Researcher: The target is a hemerythrin-like metal-binding domain protein from Rhodoblastus acidophilus: MLIKWKDQFSIDGAIIDDDHRNLLDRINYIVTSIDARCCAKDASNAFRDLFRVTEAHFRREEALQKAASLPAAQTHHFDHDDILASFRIHIDEIEYSLSQSNDQEKKRCLSRSKAILYRWILSHIIGDDRVMIDYVSAMQAADDYWRTTSLDELATHMDSPAIERHPKSLAG

The starting design is an 82-residue minibinder: MKSYKEFRNILLDAFERKMINGEVDEELLEKFIDLILAVAQKIESGSSSSEEDEAFIDEYRDMMEDVLDDEDLEEFIRVFLQ

The predicted pose of the binder on its target:
Amino acid sequence: MLIKWKDQFSIDGAIIDDDHRNLLDRINYIVTSIDARCCAKDASNAFRDLFRVTEAHFRREEALQKAASLPAAQTHHFDHDDILASFRIHIDEIEYSLSQSNDQEKKRCLSRSKAILYRWILSHIIGDDRVMIDYVSAMQAADDYWRTTSLDELATHMDSPAIERHPKSLAG
Amino acid sequence: MKSYKEFRNILLDAFERKMINGEVDEELLEKFIDLILAVAQKIESGSSSSEEDEAFIDEYRDMMEDVLDDEDLEEFIRVFLQ
Repeated sequence: MLIKWKDQFSIDGAIIDDDHRNLLDRINYIVTSIDARCCAKDASNAFRDLFRVTEAHFRREEALQKAASLPAAQTHHFDHDDILASFRIHIDEIEYSLSQSNDQEKKRCLSRSKAILYRWILSHIIGDDRVMIDYVSAMQAADDYWRTTSLDELATHMDSPAIERHPKSLAG
Repeated sequence: MKSYKEFRNILLDAFERKMINGEVDEELLEKFIDLILAVAQKIESGSSSSEEDEAFIDEYRDMMEDVLDDEDLEEFIRVFLQ
């Protein structure tokens, strides 16, 4: 049982929608892998890949919202950090559970994984991201890098040394 | 009293419990999606009563009764239709 894309999920008809379709496909892959049980390590790796791709997507949303001066941008950023932290905690729980030999505990962990992943789709993709709908035109002010780079490519750039990070102490 | 975001969290908590217990089939999942979308649209537009909102409540009442207690359901309906 999978969540399929609906036209009602659309935010921008462009790069954000492309990201959300990519994330939905990845989540559906994880759910299918969990149900099949044939590749437990592959399910764990897919969760790790989801984390990386989700982080890249969140950085894109933050850049677009900043360029558009979206009023809720800082609250949305904090929500992103909370999601990533929760996702990391659950990835650790999955890996610990998969290392144990109790099948009932593994089944319960996998049911939690599916519930957590679908909760994030419903709360974020279908819910919180809709604040951007009225700012789609304003988000065009963002750098072309953020507006056009595919999500998969963007995720590989998050580990690149060429991506500059400003030192926290520059102002102090 | 409760905000739409608080109601959304209550609905998502109920959904999560049902998922963990294996109680979500494809029909129930689609109803949760529709309900979350309706809540999101209320957050975007602010609250206003309309014939469409009343029809939505009528259509989804049985599902909401299954996941909300009576007090939360009464409050949600009041807020949704205001």

Where do they meet?

Modeller: The binder's first helix lies along the target from Arg112 to Asp128. Its second helix reaches the target's N-terminal residues, Met1 to Phe9, along with Leu122, Ile126 and Arg130. Every structure and binding outcome here is a computational prediction, not a measurement.

Researcher: What do the binder mutations E30D and L37I do?

Modeller: Predicted binding is weaker than for the starting design, which stays the running best. In helix 2, the shorter Asp30 loses Glu30's salt bridge to target Lys6. Ile37 still meets target Gln8 and Phe9 but misses Ile126, which leucine reaches. Either loss could be responsible.

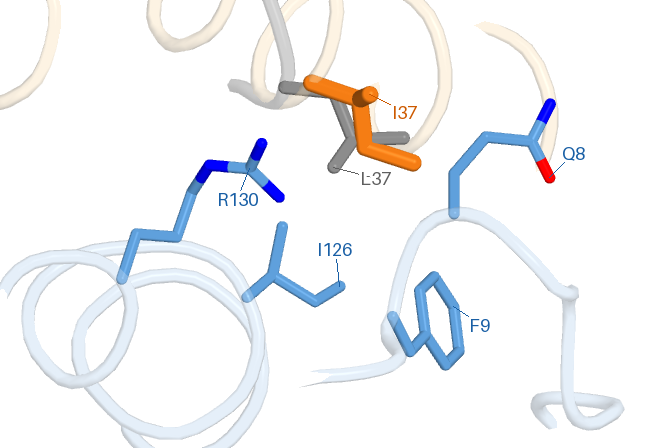
L37I beside target Gln8, Phe9, Ile126 and Arg130, with the old side chain gray, the new one orange and target residues blue. These views use one predicted model apiece and draw its polar contacts as dashes; the text goes by what most predictions agree on, which may be fewer bonds.

Researcher: What about F15E, E16R and E26I?

Modeller: This mutant is predicted to destabilize the complex greatly. In helix 1, Glu15 gives up phenylalanine's contacts with target Tyr118 and Leu122, while Arg16 puts a positive charge beside target Arg119, where there was a salt bridge. Binder Ile26 gains contact with target Met1, but the binder as a whole shifts. Lost packing and charge repulsion are both plausible causes.

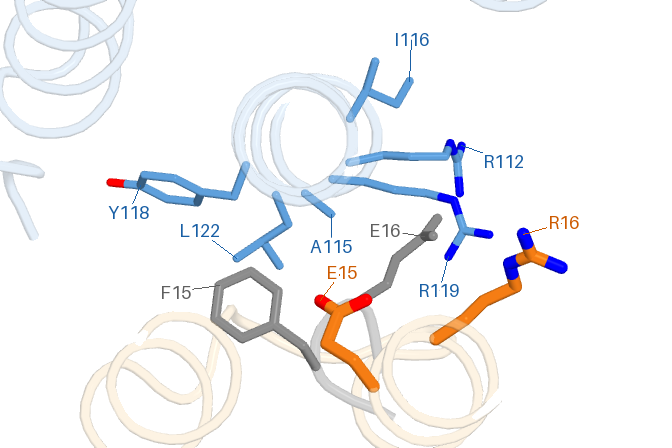
E16R and F15E near target Tyr118, Arg119 and Leu122.

Researcher: And Q41Y with I43E?

Modeller: Predicted binding is stronger, and this becomes the running best. Neither original helix 2 residue touches the target consistently. Tyr41 now rests against target Arg130, an arrangement that suits an aromatic ring, while Glu43 stays off the interface. That points toward the tyrosine, although no mutant separates the two changes.

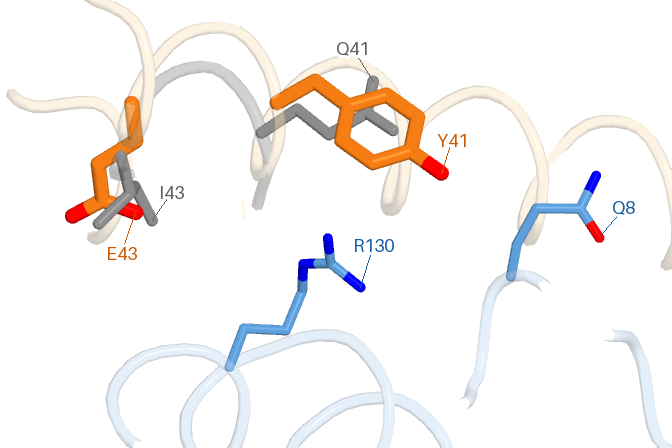
Q41Y and I43E with target Gln8 and Arg130.

Researcher: On that background, how do L12K and V24W fare?

Modeller: They make predicted binding much weaker. Binder Leu12 lies against target Arg119 and Ser123, whereas lysine keeps only the serine, perhaps because the arginine repels it. In the binder's loop, Trp24 reaches target Met1 and Tyr118, where valine only grazes Met1. Other contacts disappear, including binder Tyr41 with target Arg130.

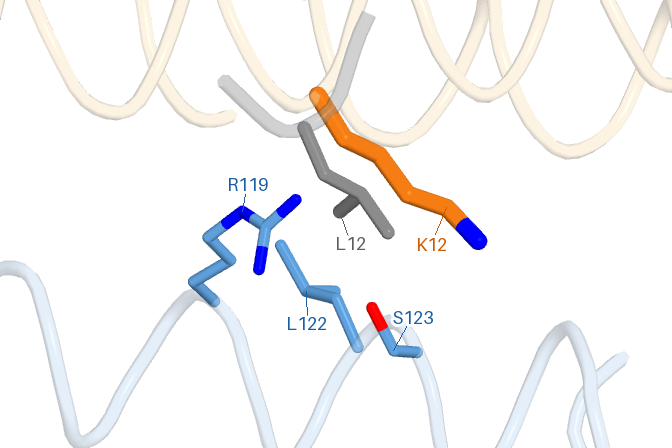
L12K beside target Arg119, Leu122 and Ser123.

Researcher: What happens with L12Q, E26L and Y41E?

Modeller: Together they are predicted to destabilize the complex. Binder Gln12 keeps leucine's partners and adds a hydrogen bond to the backbone of target Leu122, and Leu26 settles against target Met1. Glu41 trades the ring's contact with target Arg130 for a hydrogen bond to Gln8. With so much gained, the contacts don't readily explain the result.

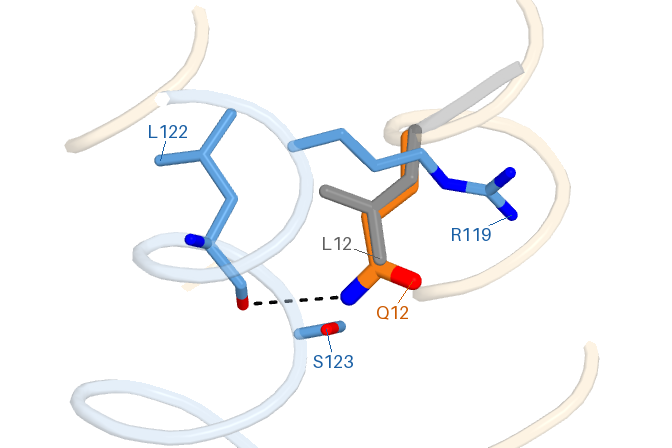
L12Q with target Arg119, Leu122 and Ser123.

Researcher: How about K5R, E26Q and I36L?

Modeller: These are predicted to stabilize the complex, so all three join the running best. In helix 2, Gln26 hydrogen-bonds to the backbone of target Leu2, where glutamate only brushes Met1. Leu36 keeps isoleucine's contact with target Ile126 and adds Leu122. Binder Arg5 stays marginal. The gains apparently outweigh the loss of salt bridges from binder Arg8 to target Asp128 and from binder Glu30 to target Lys6.

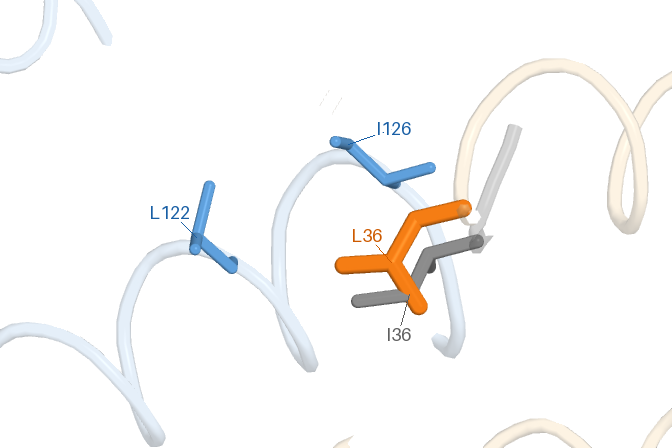
I36L beside target Leu122 and Ile126.

Researcher: From there, what do R8L and L28K do?

Modeller: Predicted binding is about the same, so neither is kept. Binder Arg8 lies against target Gly127, which leucine hardly reaches, and position 28 is off the interface either way. The Gly127 contact seems to contribute little.

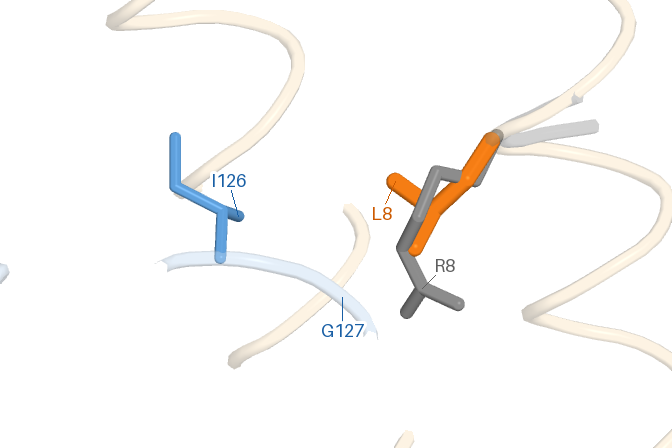
R8L near target Ile126 and Gly127.

Researcher: And L12I, D13Q and M19I?

Modeller: Here predicted binding is weaker. Along helix 1, Ile12 retains leucine's partners, but neutral Gln13 loses the salt bridge to target Arg119. Ile19 still meets target Lys114, Ala115 and Tyr118, yet lacks methionine's reach to Met1. The missing charge, the shorter side chain or both may matter.

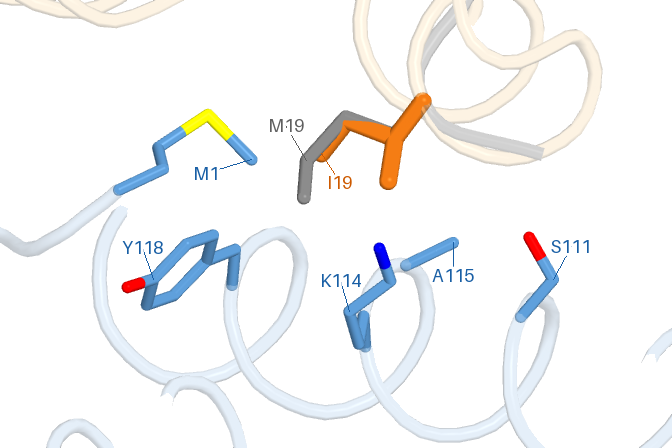
M19I among target Met1, Lys114, Ala115 and Tyr118.

Researcher: What comes of E16K, F32Y and L37K?

Modeller: Predicted binding is far weaker. The binder has no reliable placement, so only the old contacts offer clues. Lys16 reverses the charge facing target Arg119, Tyr32 adds a hydroxyl to a ring that meets target Leu122, and Lys37 puts a charge where leucine sits among target Lys6, Gln8, Phe9 and Ile126. Each could be unfavorable.

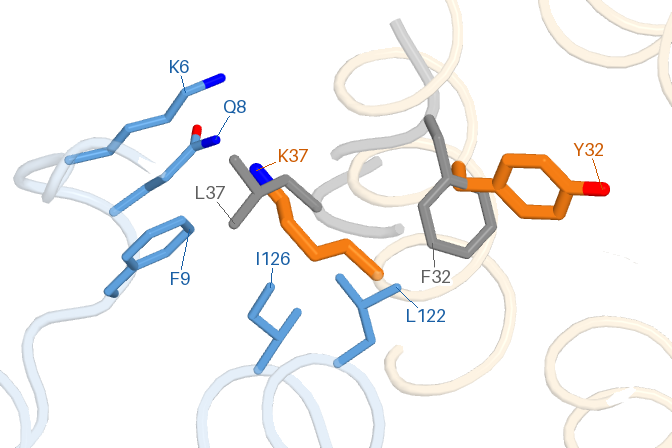
L37K and F32Y with target Lys6, Gln8, Phe9, Leu122 and Ile126.

Researcher: What about Y4K and V39T?

Modeller: The complex is predicted to be about as stable as before, and the running best stands. Binder positions 4 and 39, in helices 1 and 2, make no lasting target contact before or after, which probably explains the tolerance.

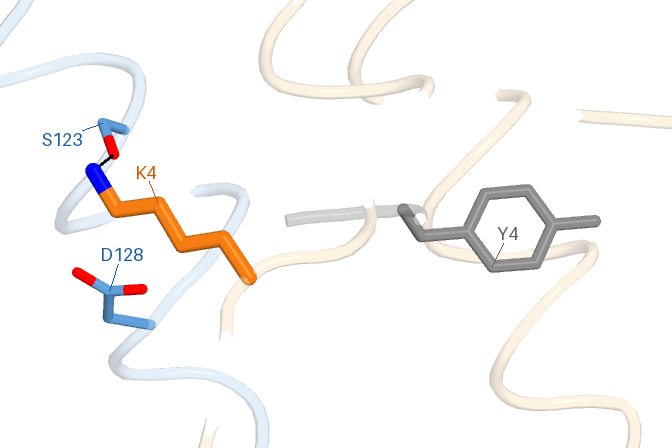
Y4K, with the old binder laid onto the new pose, near target Ser123 and Asp128.

Researcher: And Y4M with E54Q?

Modeller: Predicted binding is essentially unchanged, and neither is carried forward. Binder positions 4 and 54, the latter in helix 3, remain off the interface. Binder Arg8 regains its salt bridge to target Asp128, without evident benefit.

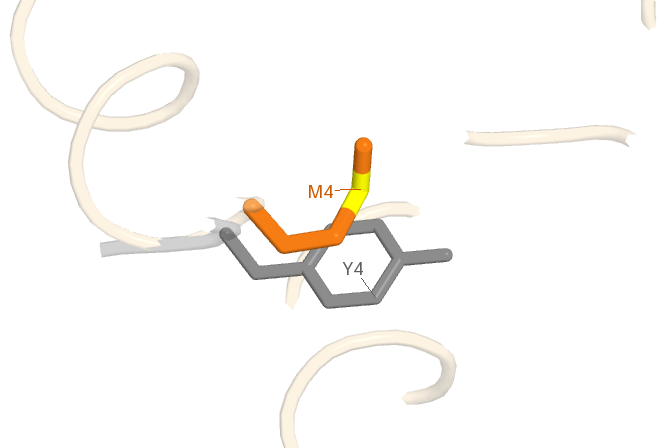
Y4M, with no target residue close enough to be drawn.

Researcher: How does the mutant with E16Q, S50E and R61Y compare?

Modeller: Its predicted binding roughly matches the running best, which stays. Binder Gln16 still lies against target Arg119, with a hydrogen bond replacing the salt bridge, and positions 50 and 61 don't engage the target. A neutral polar partner therefore seems adequate at 16, at least with binder Asp13 still present.

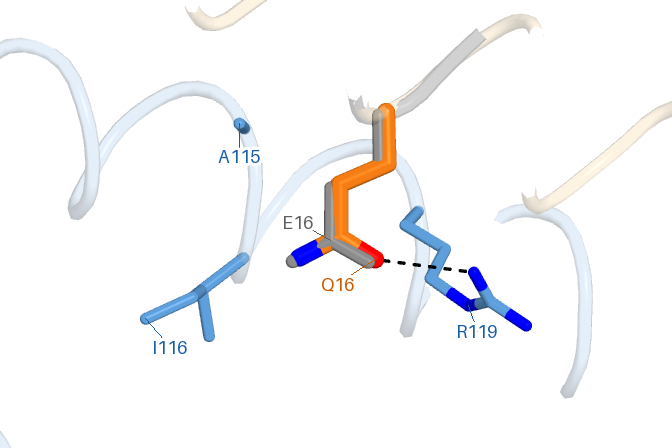
E16Q beside target Ala115, Ile116 and Arg119.

Researcher: What do Q26N, L37M and A40W do?

Modeller: They are predicted to destabilize the complex. In helix 2, the shorter Asn26 loses the backbone hydrogen bond to target Leu2, and Met37 drops leucine's contact with target Lys6. Trp40 meets target Arg130 and Ile133, where alanine makes little contact, but binder Glu44 ends up near the like-charged target Asp134. The added bulk apparently fails to offset these costs.

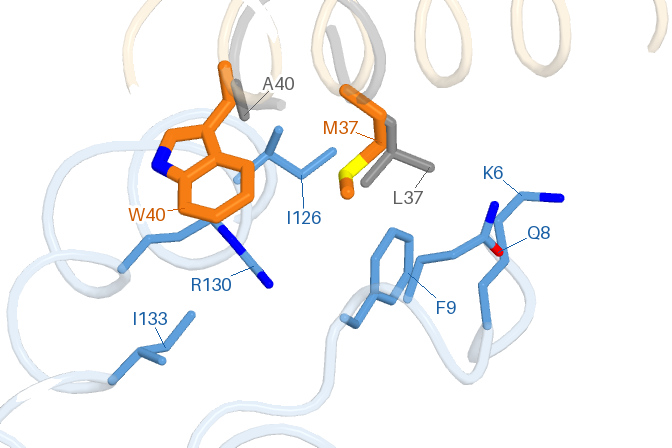
L37M and A40W with target Lys6, Phe9, Ile126, Arg130 and Ile133.

Researcher: And M19V with A40V?

Modeller: Predicted binding is weaker. Binder Val19 loses methionine's contact with target Tyr118. Val40 sits more fully against target Ile126 and Arg130 than alanine does, but nearby binder Leu37 parts from target Phe9. Losing these aromatic partners may cost more than the new contacts return.

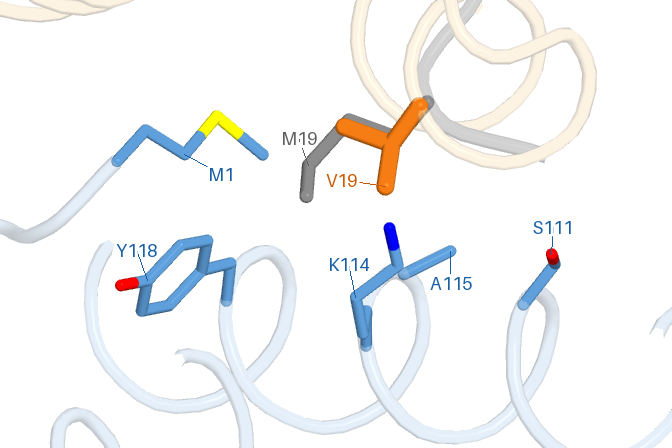
M19V among target Met1, Lys114, Ala115 and Tyr118.

Researcher: What about M19Q and V24W?

Modeller: That pair is predicted to destabilize the complex. Binder Gln19 keeps target Lys114 and Ala115 but loses Met1 and Tyr118, suggesting that a polar amide is a poor substitute for methionine's nonpolar tip. Binder Trp24 meets only target Met1, as valine does. Both mutants containing it fare worse, so it may share the blame.

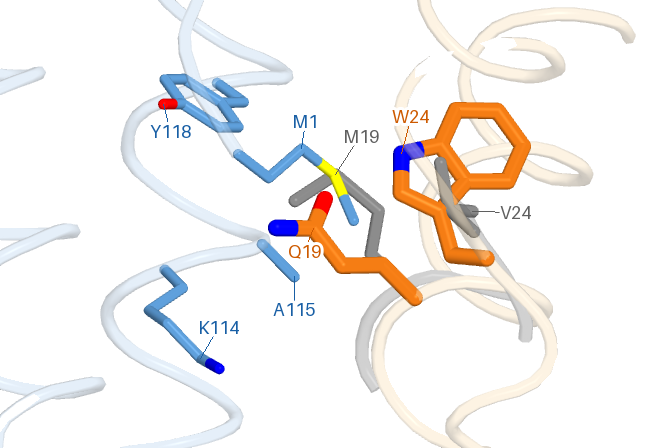
M19Q and V24W near target Met1, Lys114, Ala115 and Tyr118.

Researcher: How do E16F, L36V and A40W fare?

Modeller: The result is weaker predicted binding. Binder Phe16 spreads over target Ala115, Ile116 and Arg119 but can offer the arginine neither a salt bridge nor glutamine's hydrogen bond. The smaller Val36 loses target Ile126 and only skims Leu122. Binder Trp40 adds contact with target Gly127, Asp128 and Arg130, seemingly without making up the difference.

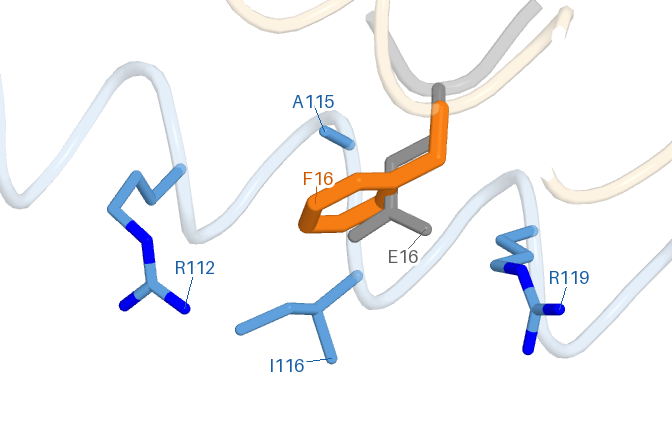
E16F beside target Arg112, Ala115, Ile116 and Arg119.

Researcher: And I33V with M63I?

Modeller: Predicted binding hardly changes, so the running best stays. In helix 2, Val33 retains target Phe9 and Leu122 while losing Ile3, a contact that appears dispensable at this position. Binder residue 63, in helix 3, is off the interface in both forms.

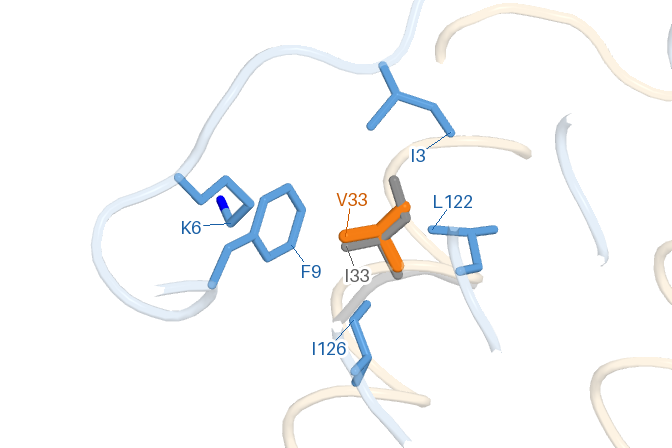
I33V with target Ile3, Phe9 and Leu122.

Researcher: Which design is best overall?

Modeller: The one carrying K5R, E26Q, I36L, Q41Y and I43E. Its predicted binding is much stronger than the starting design's, and its interface is modelled with confidence. Its sequence is: MKSYREFRNILLDAFERKMINGEVDQELLEKFIDLLLAVAYKEESGSSSSEEDEAFIDEYRDMMEDVLDDEDLEEFIRVFLQ

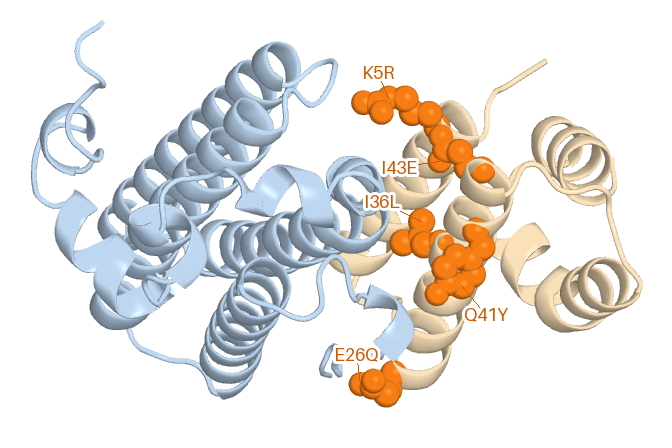
The whole final complex, with the target pale blue, the binder pale orange and side chains that differ from the start as orange spheres.

Researcher: So what does this target want from a binder?

Modeller: Because the mutations come in groups, individual preferences are inferences. On helix 1, the predictions favor surrounding target Arg119 with nonpolar Leu12, acidic Asp13 and either glutamate or glutamine at 16. They also favor keeping binder Phe15 and the long, nonpolar Met19, which spans target Met1 and Tyr118.

On helix 2, they favor a hydrophobic face of Phe32, isoleucine or valine at 33, Leu36 and Leu37 over target Phe9, Leu122 and Ile126. At one end, binder Gln26 reaches the backbone of target Leu2. At the other, binder Glu44 pairs with target Arg130, and binder Tyr41 lies against target Gln8 in the final model.

Binder positions off the interface, such as 4, 28 and 54, tolerate change. The predictions argue against positive charges near target Arg119, charges at binder positions 15 and 37, and shorter side chains at 19, 26 and 36. No mutant with extra bulk at 24 or 40 improves predicted binding, even when it adds contacts.